The target is a redoxin domain-containing protein from Pseudomonadota.

Target sequence: MIKHNKPVTRHHLTALLLVLCTWLAGCGEQRFQAPMAQDFDLPLLDGSGSVRLSDLRGEVVYLSFWASWCIPCRQEMPHLQALWEEHRDQGFQVIGINVDDDPEAAMAFAREHGIEFPLVRDADRSVSKLYRVAGYPSHYIVGRDGRVHFSALGFTEDDALAVTVEVQTLLRGSADGAN

Starting minibinder sequence: MIFTRSQLFKELYRIAEEKLKKYPDLDYEDEDEIEEVADEAMEELEELGIEYDQELPYNYPKERFKRIIRYLAAQ

Predicted starting complex, target first:
């Protein structure tokens, strides 16, 4: 097997070790840490219980703020259903946070589109306000560490690939937030 | 010019692809190597002078580079 040497990587690793030594000698080290997702406890749309976000620690959680009258939400939901079906046994969860005034409209939407992932009701929009949701759909990808690693307003075809990249990579990571 | 979210993602993805090709021996499970390559990718992004209208504290471009690099290396 022919070894290929990458001088930049080796040189940079050597420089990193030297910098680390000076940092260990009292300079302090700062690493990026994504912010914690705001916790919530919301009733399931079908009345069968509730979902608390902090109980899902260790899973990758896609939070989608949606409404039945939201046209782009109709584009997002089939992608989320397919992605959830593909990865749910790997620790991927989708939570649809519904803001309809009429819960029957939300349930009719879910039946019409065959949505099987959990749907919860944010009837007074307090969780939507906590997340500073400015429009629909809005989504947040929470890593196994409980931290928000990605968010976006709207959903386009290009967002489908971006979301897949984020979800699949976060699923490979540990709850330590290595990813 | 301010890039849209879609334009920014495509550029981050392109830069990450080029970095991965330049470092075929990259150990993508080694966090220090990932940090180094992501730093180089961030330097290229900054040199392009691209402006983007994304609100922090989420969607940090360097953390996105790290995830894209790992995604591509896992393919």
């Amino acid at each position: 097997m022919i070894k290929h040497n990458k001088p930049v990587t080796r040189h940079h690793l050597t420089a990193l070790l030297l910098v680390l030594c000076t940092w260990l000698a009292g300079c302090g080290e700062q690493r990026f840490q994504a912010p914690m997702a705001q916790d919530f406890d919301l009733p399931l749309l079908d009345g069968s219980g509730s979902v608390r976000l902090s109980d899902l620690r260790g899973e990758v959680v896609y939070l989608s703020f949606w409404a039945s009258w939201c046209i782009p939400c109709r584009q997002e939901m089939p992608h989320l259903q397919a992605l959830w079906e593909e990865h749910r046994d790997q620790g991927f969860q989708v939570i649809g946070i519904n803001v309809d005034d009429d819960p029957e409209a939300a349930m009719a939407f879910a039946r019409e589109h065959g949505i099987e992932f959990p749907l919860v009701r944010d009837a007074d929009r307090s969780v939507s306000k906590l997340y500073r949701v400015a429009g629909y759909p809005s989504h947040y990808i929470v890593g196994r560490d409980g931290r928000v690693h990605f968010s976006a307003l709207g959903f386009t075809e290009d967002d489908a690939l971006a979301v897949t990249v984020e979800v699949q990579t976060l699923l490979r990571g540990s709850a330590d937030g290595a990813n | 010019m301010i890039f849209t979210r879609s334009q920014l993602f495509k550029e981050l993805y392109r830069i990450a692809e080029e970095k991965l090709k330049k470092y075929p021996d990259l150990d993508y499970e080694d966090e220090d190597e990932i940090e180094e390559v992501a730093d180089e990718a961030m330097e290229e992004l900054e040199e392009l002078g691209i402006e983007y209208d994304q609100e922090l504290p989420y969607n940090y471009p360097k953390e996105r580079f790290k995830r894209i690099i790992r995604y591509l290396a896992a393919q």

Nothing here was tested at the bench; every structure and every change in binding is a model's prediction.

How does the double mutant F9L, Y23Q compare with the starting design?

Prediction: It probably underperforms, and both mutations are dropped. The binder's Phe9, in helix 1, lies against the target's Leu161 and Ala162, and its loop residue Tyr23 against Val8. With both rings gone, the model cannot place the binder reliably. Lost hydrophobic contact is a plausible cause, but either mutation could be responsible.

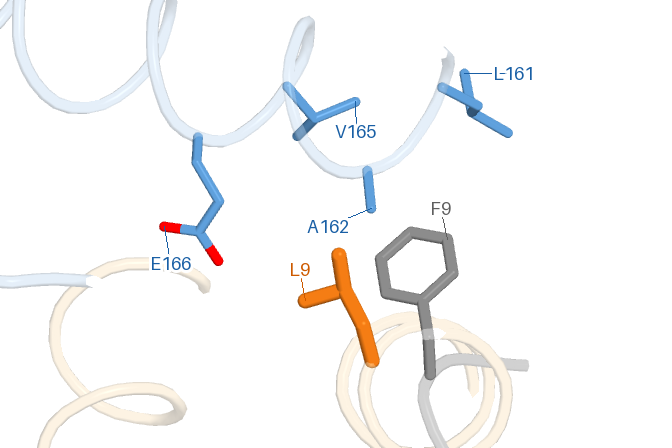
F9L near the target's Leu161, Ala162, Val165 and Glu166, with the old side chain gray, the new one orange and target residues blue. Here and below, any dashes link polar atoms that lie close in one sampled model; the description keeps to bonds found in a majority of the models.

Should F3L with R70K be considered a gain-of-binding mutant?

Prediction: Yes, it gains binding and becomes the best design so far. Binder loop position 3 has no lasting target contact as Phe or Leu. In helix 3, Arg70 rests on the target's Thr169 and Asn179, whereas Lys70 only grazes Thr169 and Arg172. The binder shifts: its Arg5 leaves the target's Asp159 and Leu153 backbone for Phe150 and the Ser151 backbone, and its Ser6 switches a hydrogen bond from Asp158 to Asp159. The new seating may explain the gain, though neither mutation can be credited alone.

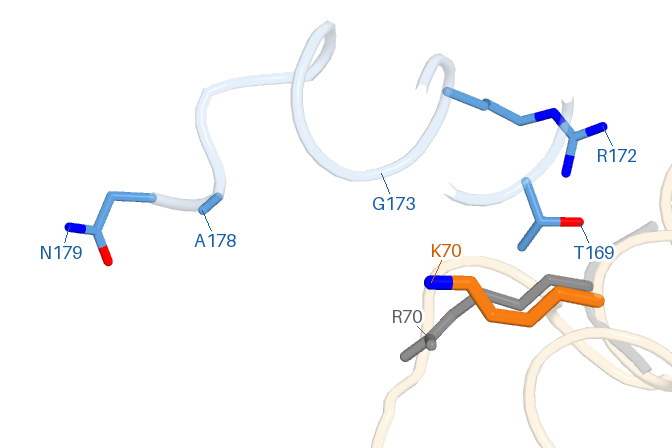
R70K beside the target's Thr169, Arg172 and Asn179.

True or false: the R5Q mutant and the best design so far bind about equally?

Prediction: False; the mutant binds far better, and R5Q joins F3L and R70K. Arg5, in the binder's helix 1, lies along the target's Phe150, Ser151 and Ala152 and hydrogen-bonds to the Ser151 backbone. Gln5 keeps just the hydrogen bond. Meanwhile the binder's Phe9 reaches Val165, and its Asp32 and Glu35 form salt bridges with the target's Arg31. A smaller, neutral donor may satisfy the strand while letting the rest of the binder settle more favorably.

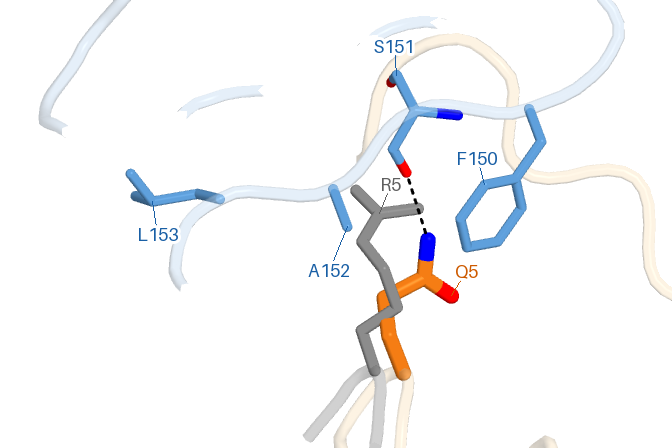
R5Q alongside the target's Phe150, Ser151, Ala152 and Leu153.

Would E35A with Y58W make this binder worse or better?

Prediction: Much worse, so neither is kept. Ala35, in the binder's helix 2, cannot make glutamate's salt bridge to the target's Arg31, and the bridge from Asp32 goes too. The binder's loop residue Tyr58 nestles among the target's Pro35, Tyr140, Val148, Phe150 and Ser151. Trp58 retains these and adds His149 and a hydrogen bond to Ser151, but neighboring Pro57 loses its backbone bond to Ser151. The larger ring may displace the loop, although the lost charge pairing could also matter.

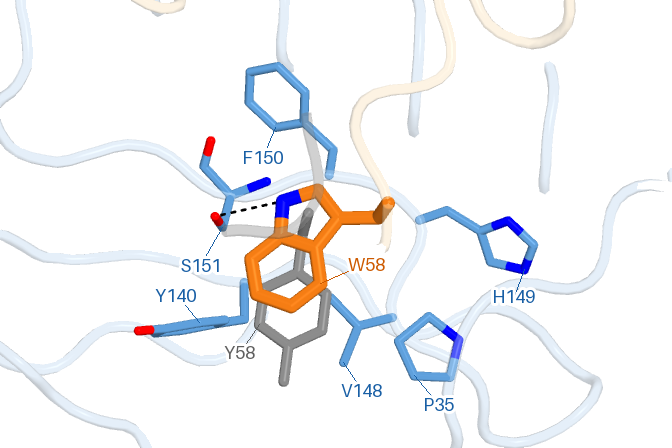
Y58W among the target's Pro35, Tyr140, Val148, His149, Phe150 and Ser151.

Might the Q5N, A41L mutant be expected to bind more poorly?

Prediction: Yes, poorer binding is expected, and both mutations are discarded. The binder's Asn5 still hydrogen-bonds to the target's Ser151 backbone, and position 41, in helix 2, stays off the target as Ala or Leu. The binder's Tyr60 loses touch with His149. A shorter amide might tug the binder out of place, or leucine might disturb its fold; the contacts do not decide.

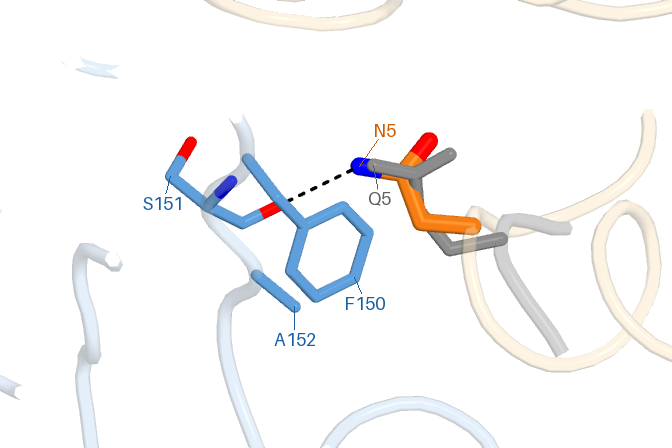
Q5N next to the target's Phe150, Ser151 and Ala152.

How does E31K with E63P fare against the best design so far?

Prediction: It probably falls far short and is set aside. The binder's Glu31, in helix 2, skims the target's Arg31, while Lys31 skims Ala178 instead. Position 63, in helix 3, touches the target's Phe32 as either Glu or Pro. Elsewhere the binder loses Gln5's hydrogen bond, Tyr13's contact with Leu161 and Asp32's salt bridge. Lysine could be repelled by the target's arginine, and proline, lacking a backbone NH, could distort the helix.

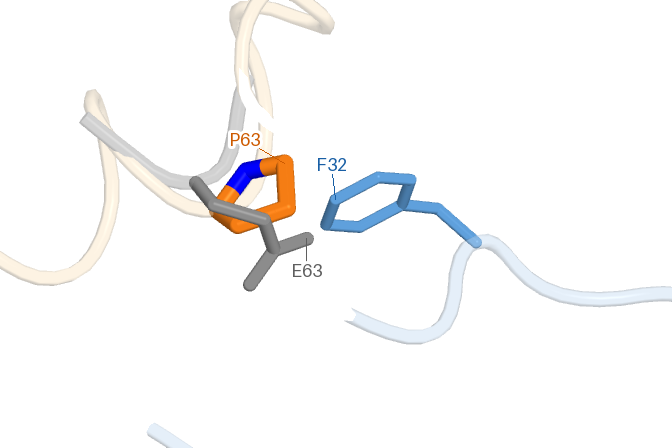
E63P beside the target's Phe32.

Does R67K count as a gain-of-binding mutation?

Prediction: No, it loses binding, and arginine stays. From the binder's helix 3, Arg67 lies against the target's Glu166, Thr169 and Leu170, forms a salt bridge with Glu166 and hydrogen-bonds to the His149 backbone. Lys67 preserves all but that backbone bond, and the binder's Tyr60 slips off Pro35. Charge alone seems insufficient: the branched guanidinium group can engage the target's helix and strand together.

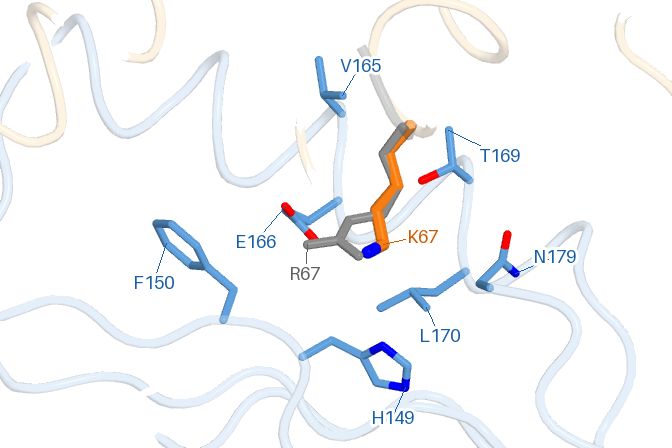
R67K with the target's His149, Glu166, Thr169 and Leu170.

The Y58R mutant is claimed to bind about as well as the best design so far. True or false?

Prediction: False; it binds far worse and is rejected. The binder's Arg58 merely brushes the target's Ser151, abandoning tyrosine's contacts with Pro35, Tyr140, Val148 and Phe150. The binder's Asn59 picks up Phe150 and the Ser151 backbone, but Gln5, Tyr13 and Asp32 lose their partners. This largely nonpolar patch appears to suit a flat ring much more than a flexible, charged chain.

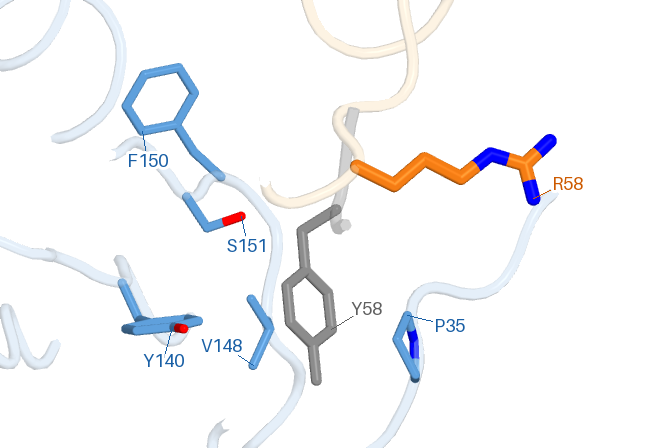
Y58R near the target's Pro35, Tyr140, Val148, Phe150 and Ser151.

Hypothetically, would D25H weaken or strengthen binding?

Prediction: Neither, so Asp25 remains. This binder loop position makes no persistent target contact with either side chain. The salt bridge from the binder's Glu35 to the target's Arg31 disappears without evident cost, suggesting that it is dispensable on its own.

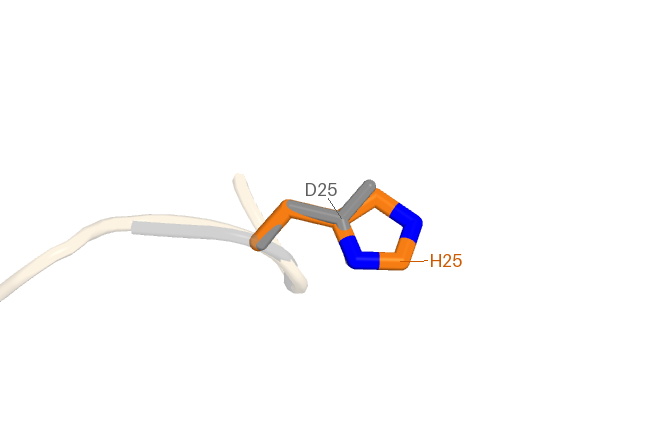
D25H, with no target residue near enough to draw.

Might Q5D with Y58K bind the target more poorly?

Prediction: Yes, much poorer binding is expected, and neither mutation is retained. The binder's Asp5 loses glutamine's hydrogen bond to the target's Ser151 backbone and puts a negative charge near Asp159. Lys58 touches only Ser151, vacating the rest of tyrosine's patch, and the binder shifts. The result resembles Y58R, so any added harm from charge repulsion is uncertain.

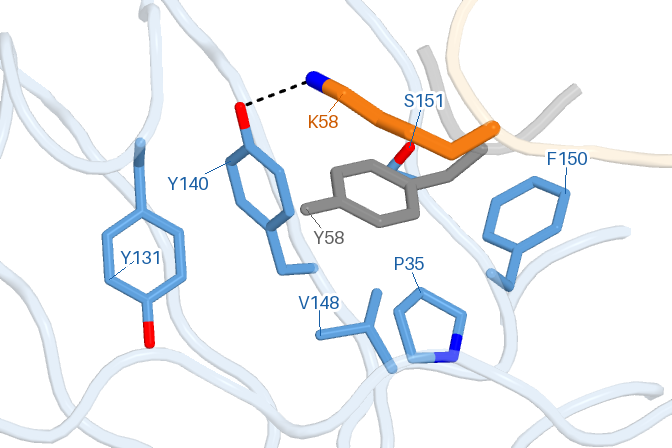
Y58K near the target's Pro35, Tyr140, Val148, Phe150 and Ser151.

How does I68A affect this binder relative to the best design so far?

Prediction: It probably matches it, and is not adopted. Ile68, in the binder's helix 3, leans on the target's Val165, which Ala68 scarcely reaches; the binder's Lys70 settles onto Thr169. Because the binder's Phe9 and Tyr71 also cover Val165, isoleucine's contribution may be redundant.

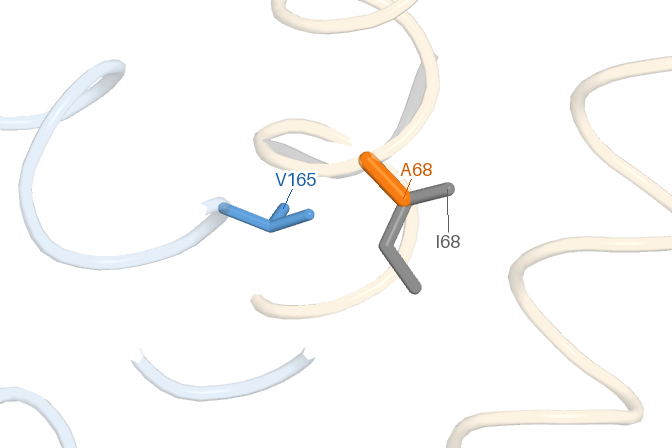
I68A next to the target's Val165.

Should Y60N with Y71F be classed as gaining binding?

Prediction: No, it loses a great deal, and both tyrosines stay. The binder's loop residue Tyr60 spans the target's Phe32, Pro35 and His149, while Asn60 reaches only Phe32. In helix 3, Phe71 keeps tyrosine's contact with Val165 and adds Gln168. The binder moves, breaking the hydrogen bonds from Gln5 and Pro57 to the target's Ser151. Losing the ring at 60 looks the likelier cause, but it is not tested alone.

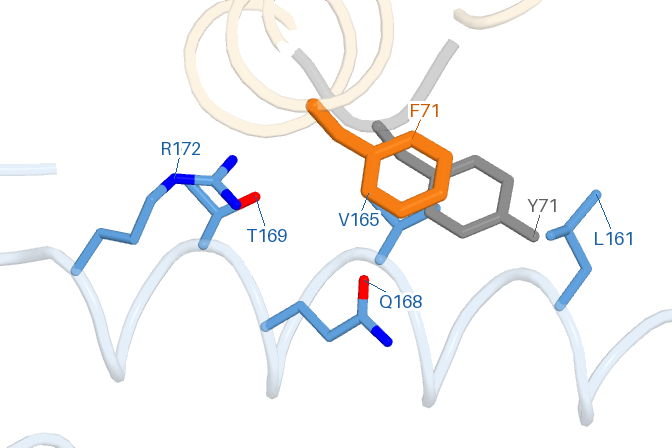
Y71F beside the target's Leu161, Val165, Gln168, Thr169 and Arg172.

Is it true or false that the E17K mutant binds about as well as the best design so far?

Prediction: True, about equally, and Glu17 is left in place. Neither side chain at this helix 1 position engages the target, though the binder's Lys70 comes to rest on Thr169. The charge reversal is presumably too remote to matter.

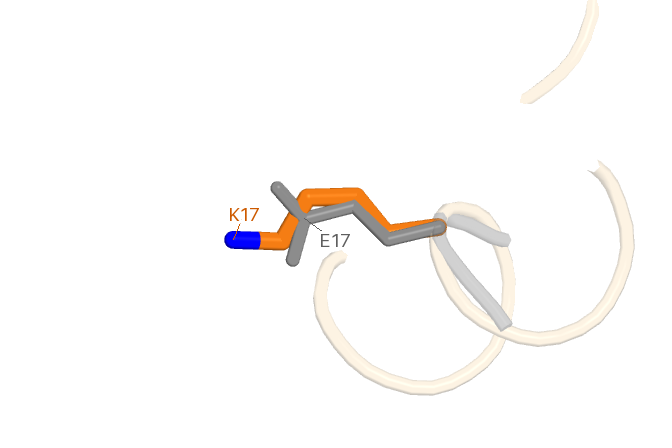
E17K, with no target residue within drawing range.

Would P57N leave this binder better or worse at binding?

Prediction: Worse, so proline is kept. Either residue in this binder loop hydrogen-bonds through its backbone to the target's Ser151, but with Asn57 the binder's Asp32 and Glu35 both lose Arg31. The local contact does not explain the decline. Proline's rigidity may hold the loop in a shape that positions the rest of the binder.

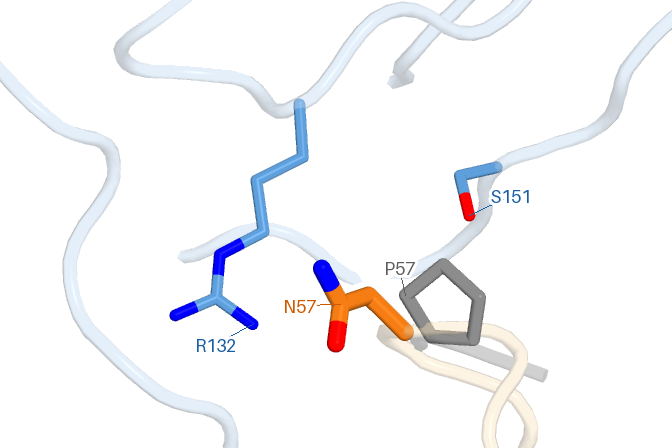
P57N near the target's Arg132 and Ser151.

Is poorer binding to be expected from Y60V with R64Y?

Prediction: Yes, far poorer, and neither is carried forward. The binder's Val60 retains the target's Phe32 but loses Pro35 and His149. In helix 3, Arg64 lies on Phe150 and forms a salt bridge with Glu166; Tyr64 touches both but has no charge to pair. The binder shifts, its Gln5 and Pro57 release Ser151, and its Tyr58 leaves Phe150. A small residue at 60 again accompanies a large predicted loss, though the missing salt bridge may share the blame.

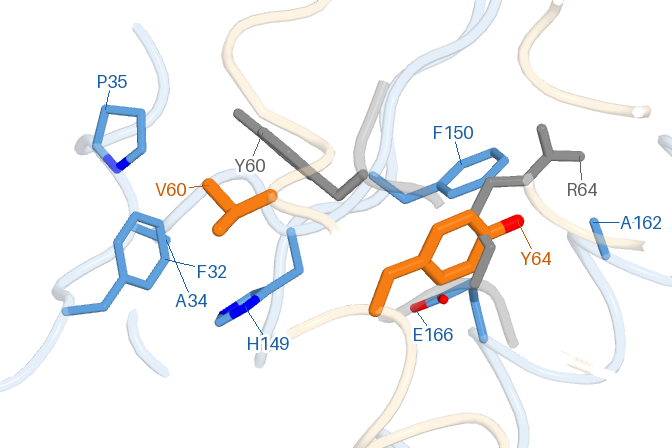
Y60V and R64Y with the target's Phe32, Pro35, His149, Phe150 and Glu166.

How does F9L alone compare with the best design so far?

Prediction: It probably underperforms by a wide margin, and Phe9 stays. The binder's phenylalanine covers the target's Leu161, Ala162 and Val165; with leucine, no dependable binding arrangement emerges. Leucine is also hydrophobic, so the ring's size and flat shape seem to be what this helix face needs. F9L may therefore have been enough to cause the earlier loss with Y23Q.

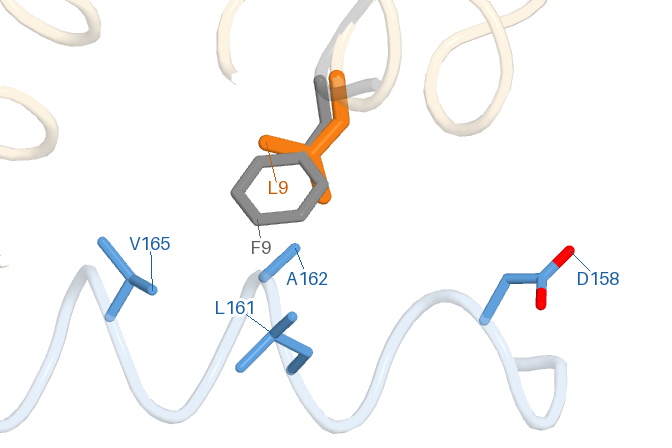
F9L, laid onto the earlier design's pose, by the target's Asp158, Leu161, Ala162 and Val165.

Is P57A with K70E a gain-of-binding mutant?

Prediction: No, it loses binding and is passed over. The binder's Ala57 maintains the backbone bond to the target's Ser151, and Glu70 rests on Thr169, which lysine only grazes. However, the binder's Asp32 loses Arg31, and its Glu35 approaches the target's like-charged Glu29. As with P57N, a looser loop could be responsible, but K70E cannot be excluded.

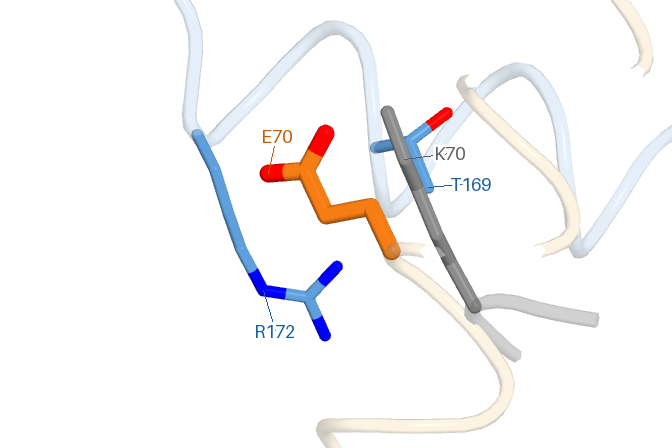
K70E beside the target's Thr169 and Arg172.

True or false: the Y13H, Y58A mutant binds about as well as the best design so far?

Prediction: False; it binds far worse and is not kept. Tyr13, in the binder's helix 1, contacts the target's Leu161, and histidine is smaller and more polar. Ala58 removes the ring that sits among the target's Pro35, Tyr140, Val148, Phe150 and Ser151. The model finds no trustworthy placement for this mutant. That fits the other losses at 58, although Y13H may contribute.

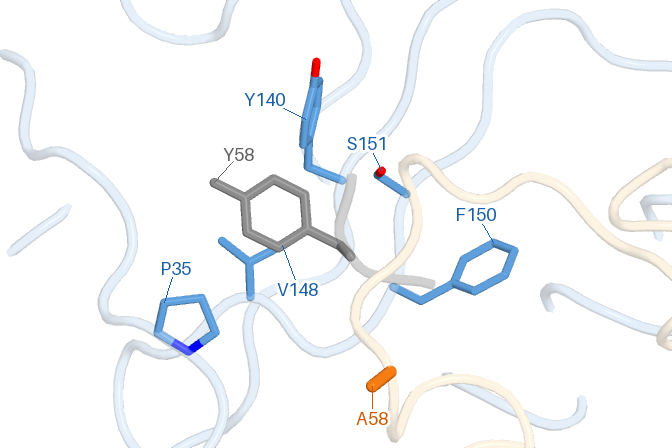
Y58A, laid onto the earlier design's pose, near the target's Pro35, Tyr140, Val148, Phe150 and Ser151.

The best design overall carries F3L, R5Q and R70K. It is predicted to bind far better than the start, with a confidently modelled interface.

Final sequence: MILTQSQLFKELYRIAEEKLKKYPDLDYEDEDEIEEVADEAMEELEELGIEYDQELPYNYPKERFKRIIKYLAAQ

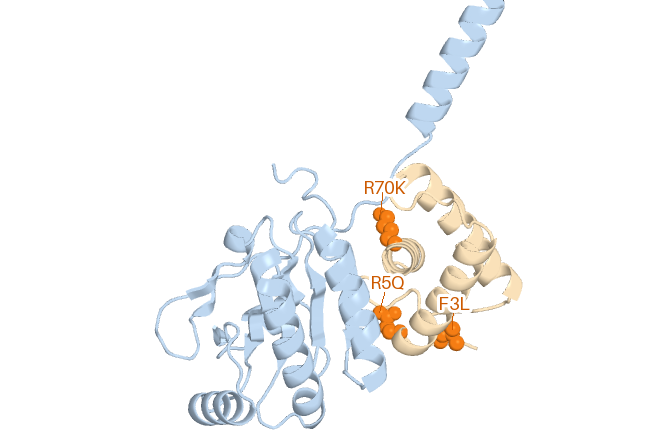
The final complex, with the target pale blue, the binder pale orange and side chains that differ from the start as orange spheres.

For this target, the predictions favor aromatic anchors at binder positions 9 and 58: phenylalanine against the target's Leu161, Ala162 and Val165, and tyrosine in the patch around Pro35, Tyr140, Val148 and Phe150. Tyr60, spanning the target's Phe32, Pro35 and His149, also looks important, although it is changed only in double mutants.

Around these rings, they favor a neutral glutamine at binder position 5 to bond with the target's Ser151 backbone, proline at 57 in the loop, and arginine at 67 to link the target's Glu166 and His149. With less certainty, they support Arg64 opposite Glu166 and an acidic helix 2 facing the target's Arg31. Binder positions 17, 25 and 68 tolerate the changes tried.

The predictions argue against shrinking the anchor rings, putting a charge at 5 or 58, or assuming that a similar residue will do, as with leucine at 9 or lysine at 67. Extra contacts are no guarantee either: the Trp58 double mutant touches more of the target at that position yet is predicted to bind far worse, while Gln5 touches less than arginine and brings the largest predicted gain.